The target, a putative bacterial HicB protein: MIYKGYEAVIEYDEEDQILVGRVINTKDIIVFDGLSVDEIKQSFHQVIDEYLADCQQFNKTPSQMTSNQLT

The starting nanobody: EVQLVESGGGLVQPGGSLRLSCAASGRTSGTLIMGWYRQAPGKGRELVAGIDTWLDTTGYADSVKGRFTISRDNAKNTLYLQMNSLRPEDTAVYYCAFLIAERIGGRIIVVEYWGQGTLVTVSS

Computed backbone of the complex, before any changes:
Amino acid sequence: MIYKGYEAVIEYDEEDQILVGRVINTKDIIVFDGLSVDEIKQSFHQVIDEYLADCQQFNKTPSQMTSNQLT
Amino acid sequence: EVQLVESGGGLVQPGGSLRLSCAASGRTSGTLIMGWYRQAPGKGRELVAGIDTWLDTTGYADSVKGRFTISRDNAKNTLYLQMNSLRPEDTAVYYCAFLIAERIGGRIIVVEYWGQGTLVTVSS
Repeated sequence: MIYKGYEAVIEYDEEDQILVGRVINTKDIIVFDGLSVDEIKQSFHQVIDEYLADCQQFNKTPSQMTSNQLT
Repeated sequence: EVQLVESGGGLVQPGGSLRLSCAASGRTSGTLIMGWYRQAPGKGRELVAGIDTWLDTTGYADSVKGRFTISRDNAKNTLYLQMNSLRPEDTAVYYCAFLIAERIGGRIIVVEYWGQGTLVTVSS
């Protein structure tokens, strides 16, 4: 799923019986969850909006890159 | 709570090999990143090698590419670092780390778990 240029992947956590999402095109590790498709979409949008707001508040350039660069 | 225990460090001659192991216990569901870091005396901790468990990708510091191989055994919940062609500059305490997505107070966060370290000394 994609929001504002950020891409996320979703997995089902069988142990906690919840959907878990991770943003995959940033250097920062950003995770979110939800009990349904609609809830996890809302969670995704919220964490991206919060990430961008934090970047603006601290004059940080938002990162967009493939997560296969482990640094 | 997750506990990480490193092993396999020791004294080895230049050009030699060592294999480090990191045994994880506790709940490791939600693991995002597994990695090896090292810290030489008087220096900061640096990333050596890592696995992204969601993308199934690996990455290495330029100083170890071609010499070190990171791997894992999911059944044993163990992370490995094969170190070949060792150099005196590889002398450090090696740490394993797991970054795990955990639910605390109904909120998902990333928690860092670190082992106690294993000393690798490369000297003639």

The site spans target strands bearing hydrophobic Val9, Val20 and Val31 among charged Glu11, Arg22 and Asp33, with loops contributing Glu15, Asp16, Ile24 and Leu70. All structures and binding effects here are predictions from modelled interfaces, not measurements. Mutations are always in the nanobody, and numbering runs sequentially along each chain. Each design is compared with the parent sequence, the best so far.

Q: Ile33 in CDR1 contacts target Leu70. In CDR3, Arg103 lies against target Asp16 and Ile18 and pairs with Asp33, while Ile108 covers target Val20, Val31, Phe32 and Asp33. What does I33S/R103I/I108Y do?

A: It is predicted to be severely damaging, and no reliable pose emerges. Losing a salt bridge while altering two hydrophobic contacts may be too much, though the effects cannot be separated.

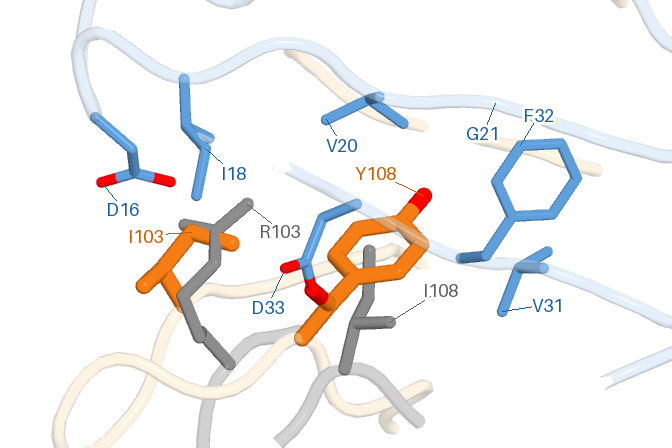
I108Y and R103I near target Asp16, Ile18, Val20, Val31 and Asp33, with old side chains gray, new ones orange and target residues blue. Only one of the repeated predictions is pictured each time, with dashes for its possible hydrogen bonds; some don't hold up in repeat predictions, and the text doesn't count them.

Q: Leu55 in CDR2 rests against target Ile24 and Ser67. How does L55P fare?

A: Predicted affinity decreases, and the binding geometry becomes uncertain. Proline may lack leucine's reach or distort the loop.

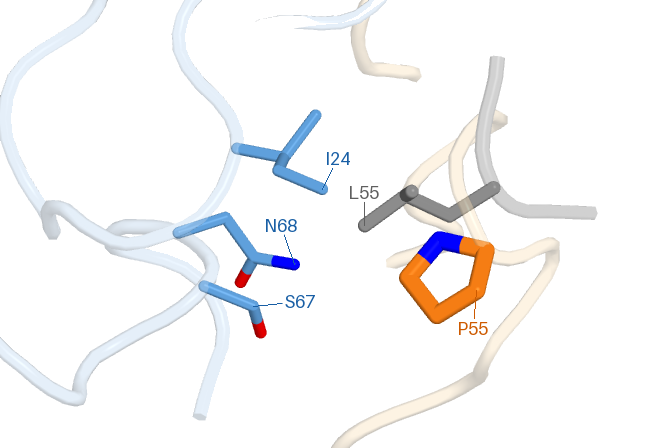
L55P beside target Ile24, Ser67 and Asn68.

Q: Gly30 in CDR1 has no consistent target contact. What follows from G30V?

A: This design is predicted to bind more tightly and becomes the parent sequence. Val30 lies against target Asp13, probably filling space that glycine leaves empty.

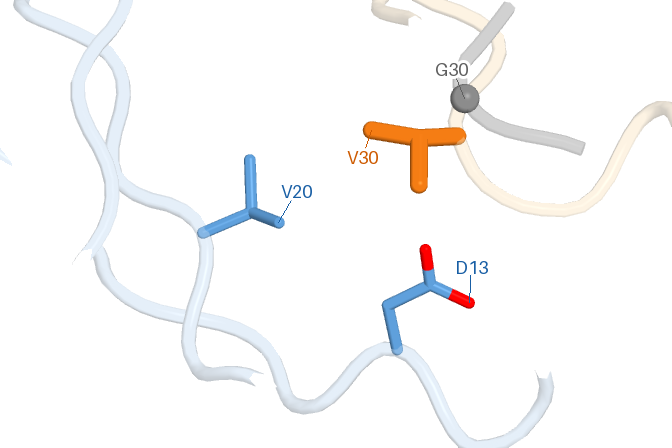
G30V near target Asp13 and Val20.

Q: Leu99 in CDR3 grazes target Ile29, and Arg103 contacts target Asp16, Ile18 and Asp33. What about L99W/R103S?

A: The pair is expected to reduce affinity. Nanobody Trp99 and Ile33 both settle against target Ile29, but Ser103 only brushes Asp16. The lost salt bridge to Asp33 plausibly outweighs the added packing.

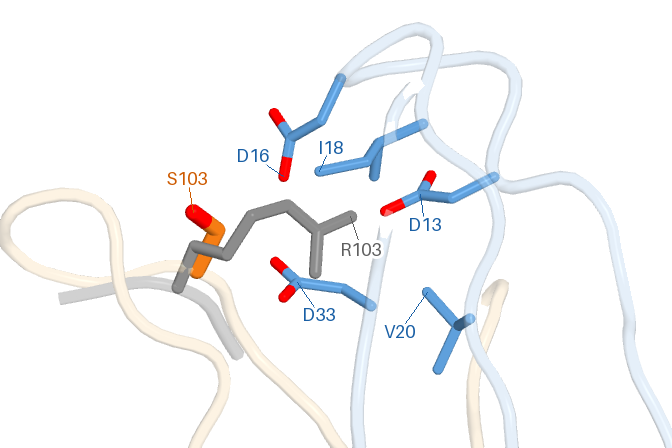
R103S near target Asp16, Ile18 and Asp33.

Q: Ile33 lightly touches target Arg22, Ile29 and Leu70. Does I33L matter?

A: It is predicted to be tolerated, with no clear gain, so the parent sequence stays. Leu33 fits more closely against target Ile29 and Leu70, yet either aliphatic side chain seems adequate.

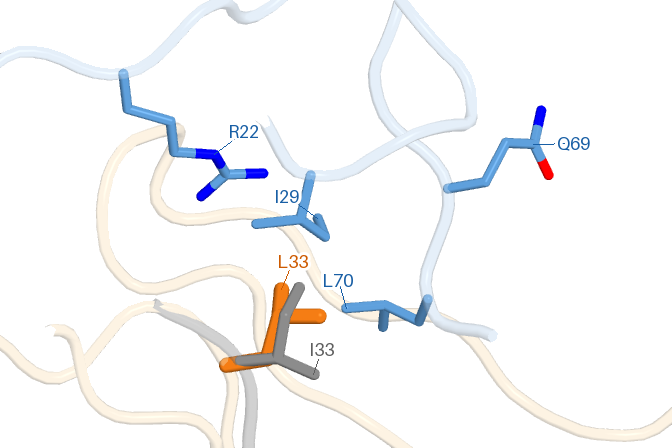
I33L among target Arg22, Ile29 and Leu70.

Q: Trp54 in CDR2 lies across target Val9, Glu11, Val20, Gly21 and Arg22, and Ile33 has the same light contacts. What does I33L/W54Q do?

A: The calculation favors it, and both mutations are carried forward. Leu33 again meets target Ile29 and Leu70. Gln54 retains Val9 and hydrogen-bonds to Glu11 and Arg22, although nanobody Ser29 and Leu32 lose contacts. Since I33L alone is neutral, W54Q probably supplies the gain, its amide donating to the acid and accepting from the arginine.

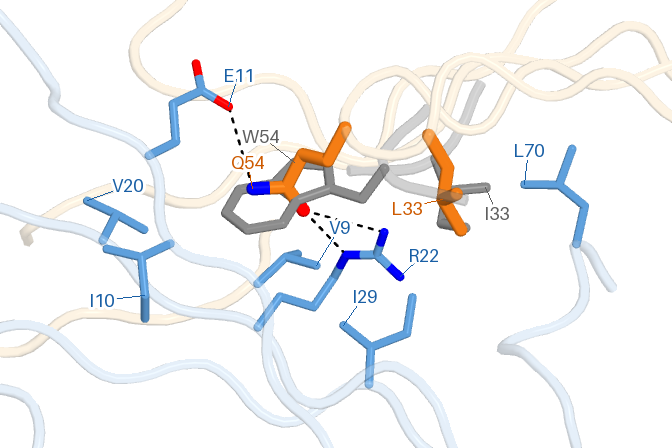
W54Q and I33L with target Val9, Glu11, Arg22, Ile29 and Leu70.

Q: Ser29 in CDR1 skims target Asp13, and Ile109 in CDR3 skims target Val31. How does S29L/I109S compare?

A: Predicted affinity decreases sharply, and the pose shifts. Leu29 presses on target Asp13 and Val20, and nanobody Arg27 pairs with Asp13, but Val30 loses its contact there. Ser109 remains peripheral. Leucine may displace the useful valine, though I109S could also contribute.

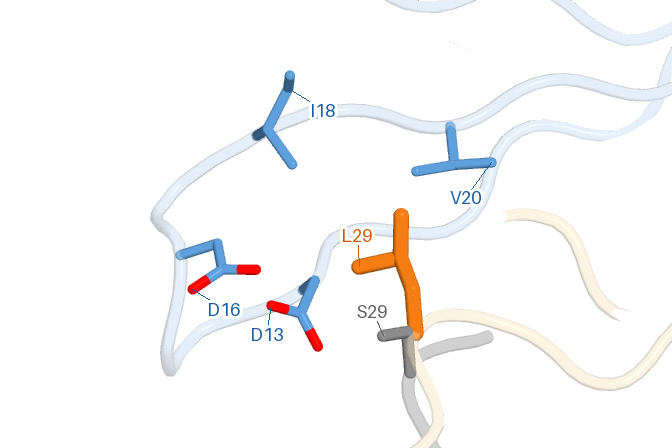
S29L near target Asp13 and Val20.

Q: Glu112 in CDR3 makes no lasting target contact. What is the effect of E112D?

A: Predicted affinity is about unchanged, and the mutation is not kept. Asp112 preserves the charge and also stays clear of the target. A new salt bridge from nanobody Arg27 to target Asp13 brings no evident benefit.

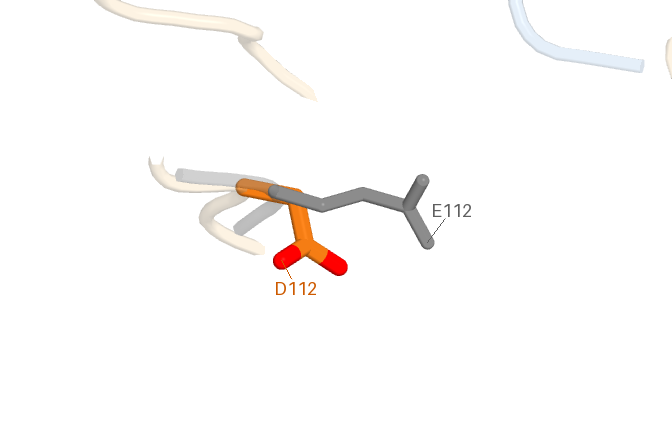
E112D, with no target residue close enough to draw.

Q: Gly50 in CDR2 has no stable target contact, and Leu99 grazes target Ile29. What happens with G50S/L99N?

A: The pair is predicted to be tolerated but does not replace the parent sequence. Ser50 brushes target Leu70, and Asn99 lies against Ile29 and Leu70. Position 99 apparently need not be hydrophobic.

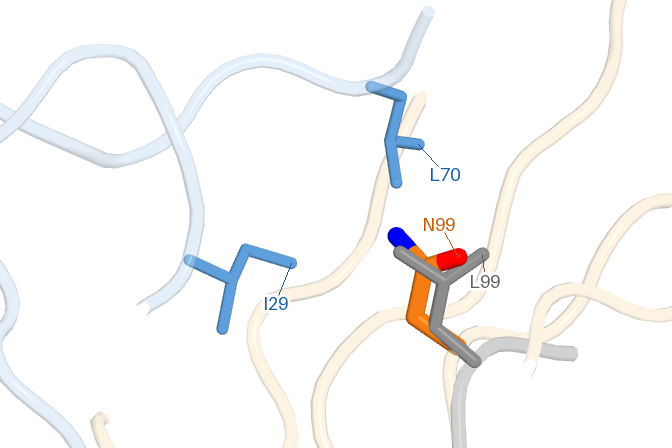
L99N beside target Ile29 and Leu70.

Q: Met34 in CDR1 just reaches target Leu70. Gln54 contacts target Val9, Glu11 and Arg22, and Val110 in CDR3 sits on target Ile29 and Val31. What about M34K/Q54L/V110P?

A: This design is predicted to bind more weakly, despite added CDR1 contacts with target Asp13 and Val31. Lys34 has no steady partner, and Pro110 keeps only Ile29. Leu54 touches Val9 and Arg22 but cannot form glutamine's hydrogen bonds, a plausible though unisolated cause.

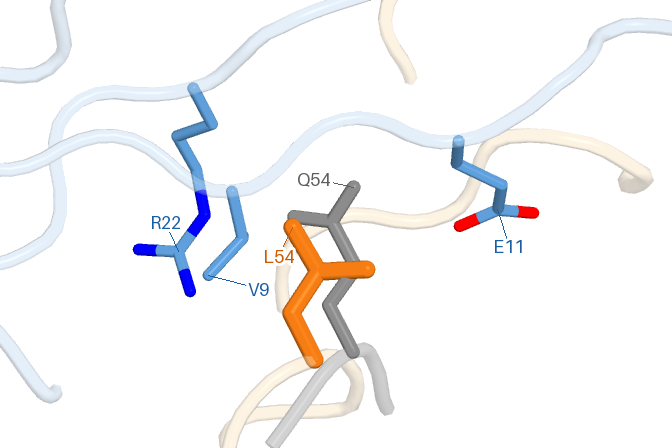
Q54L near target Val9, Glu11 and Arg22.

Q: Arg27 in CDR1 forms salt bridges with target Glu15 and Asp16, while Gly50 has no regular partner. How does R27D/G50R fare?

A: It is strongly disfavored by the calculation, which finds no dependable pose. Aspartate would be repelled by the acidic loop, and arginine may be too bulky at position 50.

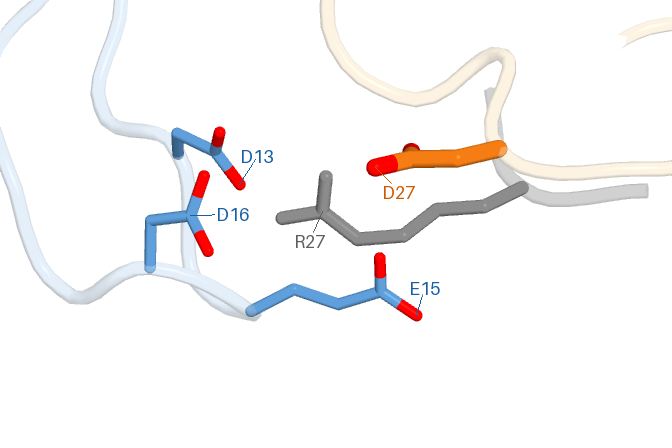
R27D overlaid on the parent pose, near target Asp13, Glu15 and Asp16.

Q: Thr53 and Gly59 in CDR2 lack steady target contacts, and Val110 sits on target Ile29 and Val31. What does T53A/G59A/V110P do?

A: It is expected to enhance affinity and becomes the parent sequence. Ala53 stays off the target, Ala59 meets target Asn68, and Pro110 keeps Ile29. Added packing or stiffer loops could help, but no single mutation can be credited. V110P is evidently acceptable in this combination.

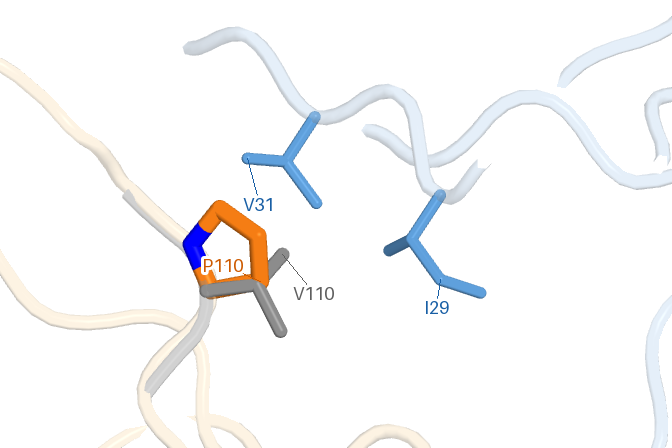
V110P beside target Ile29 and Val31.

Q: Leu55 contacts target Ile24, and Leu99 now rests on target Ile29 and Leu70. What follows from L55F/L99I?

A: The design is predicted to bind much more weakly. Both new residues keep those partners, and Pro110 gains target Val31. However, nanobody Leu47, Gln54 and Arg103 lose their packing with target Gln69, Val9 and Ile18, respectively. The aromatic ring or isoleucine's different branching may unsettle the wider fit.

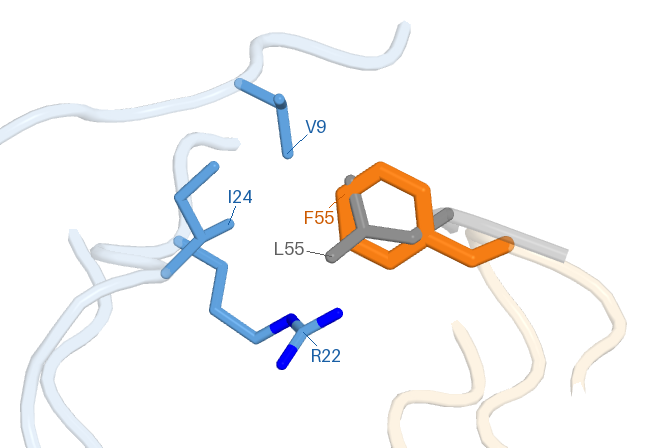
L55F near target Val9, Arg22 and Ile24.

Q: In CDR3, Glu102 has no consistent target contact, while Glu112 now touches target Leu70. How does E102Q/E112D compare?

A: It is predicted to be advantageous, and both mutations are kept. Neither new residue holds a target contact. Target Leu70 trades nanobody Tyr37 and Leu99 for Leu33 and Leu47 as packing partners, and nanobody Ser29 meets target Glu15. The contacts do not clearly explain the gain. Removing a negative charge may suit this acidic target, and E112D alone was neutral, albeit in an earlier parent sequence.

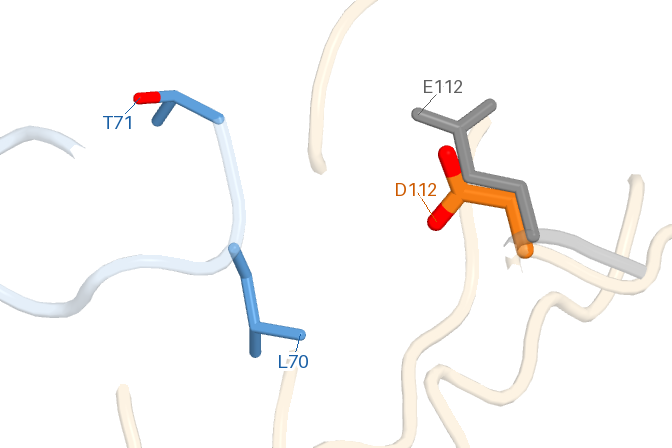
E112D near target Leu70 and Thr71.

Q: Leu33 nestles against target Gln69 and Leu70. What does L33S do?

A: Predicted affinity decreases steeply, with no trustworthy pose. Small, polar serine probably cannot supply the hydrophobic contact that leucine or isoleucine offers. I33S may therefore have contributed to the first design's result.

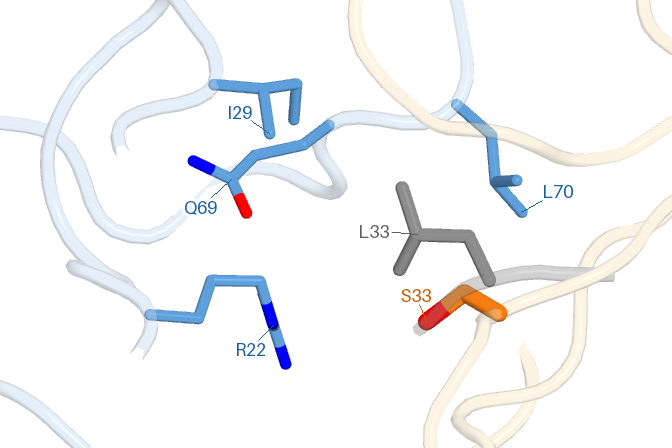
L33S overlaid on the parent pose, near target Ile29, Gln69 and Leu70.

Q: Val30 now contacts target Glu11, Asp13 and Val20, and Leu55 contacts target Ile24. What about V30N/L55W?

A: The pair is predicted to be highly damaging, and no convincing pose is found. Asparagine may sacrifice valine's nonpolar packing, and tryptophan may crowd the space by Ile24. Either could be responsible.

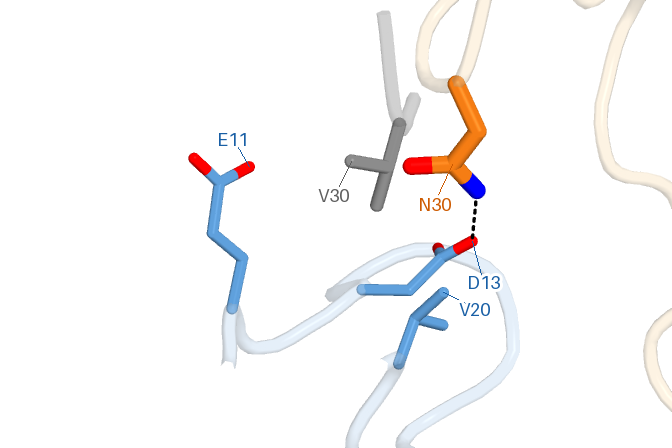
V30N near target Glu11, Asp13 and Val20.

The best design overall carries G30V/I33L/T53A/W54Q/G59A/E102Q/V110P/E112D. It is predicted to bind much more tightly than the starting nanobody, with moderate confidence in the modelled interface.

Its sequence: EVQLVESGGGLVQPGGSLRLSCAASGRTSVTLLMGWYRQAPGKGRELVAGIDAQLDTTAYADSVKGRFTISRDNAKNTLYLQMNSLRPEDTAVYYCAFLIAQRIGGRIIPVDYWGQGTLVTVSS

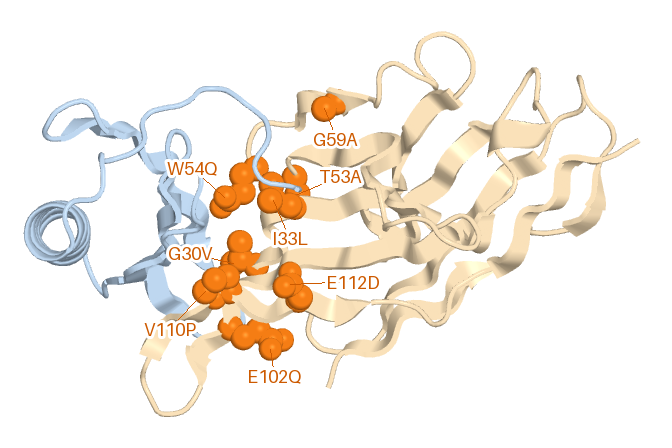
The final complex, with the target pale blue, the nanobody pale orange and side chains that differ from the start as orange spheres.

The predictions favor a binder that complements this target's charges. Arg27 faces target Asp13, Glu15 and Asp16, Arg103 pairs with target Asp33, and Asp52 pairs with target Arg22. At position 54, an amide able to hydrogen-bond with target Glu11 and Arg22 appears preferable to a hydrophobic side chain.

They also favor moderately sized aliphatic groups: valine at 30 near target Asp13 and Val20, leucine or isoleucine at 33 by target Leu70, and leucine at 55 against target Ile24. Ile108 and Pro110 cover the patch around target Val31, although their individual importance is unresolved.

The clearest changes to avoid are serine at 33 and proline at 55. On evidence from combined mutations only, the predictions also discourage replacing Arg27, Arg103 or Val30, and placing bulky residues at 29, 50 or 55.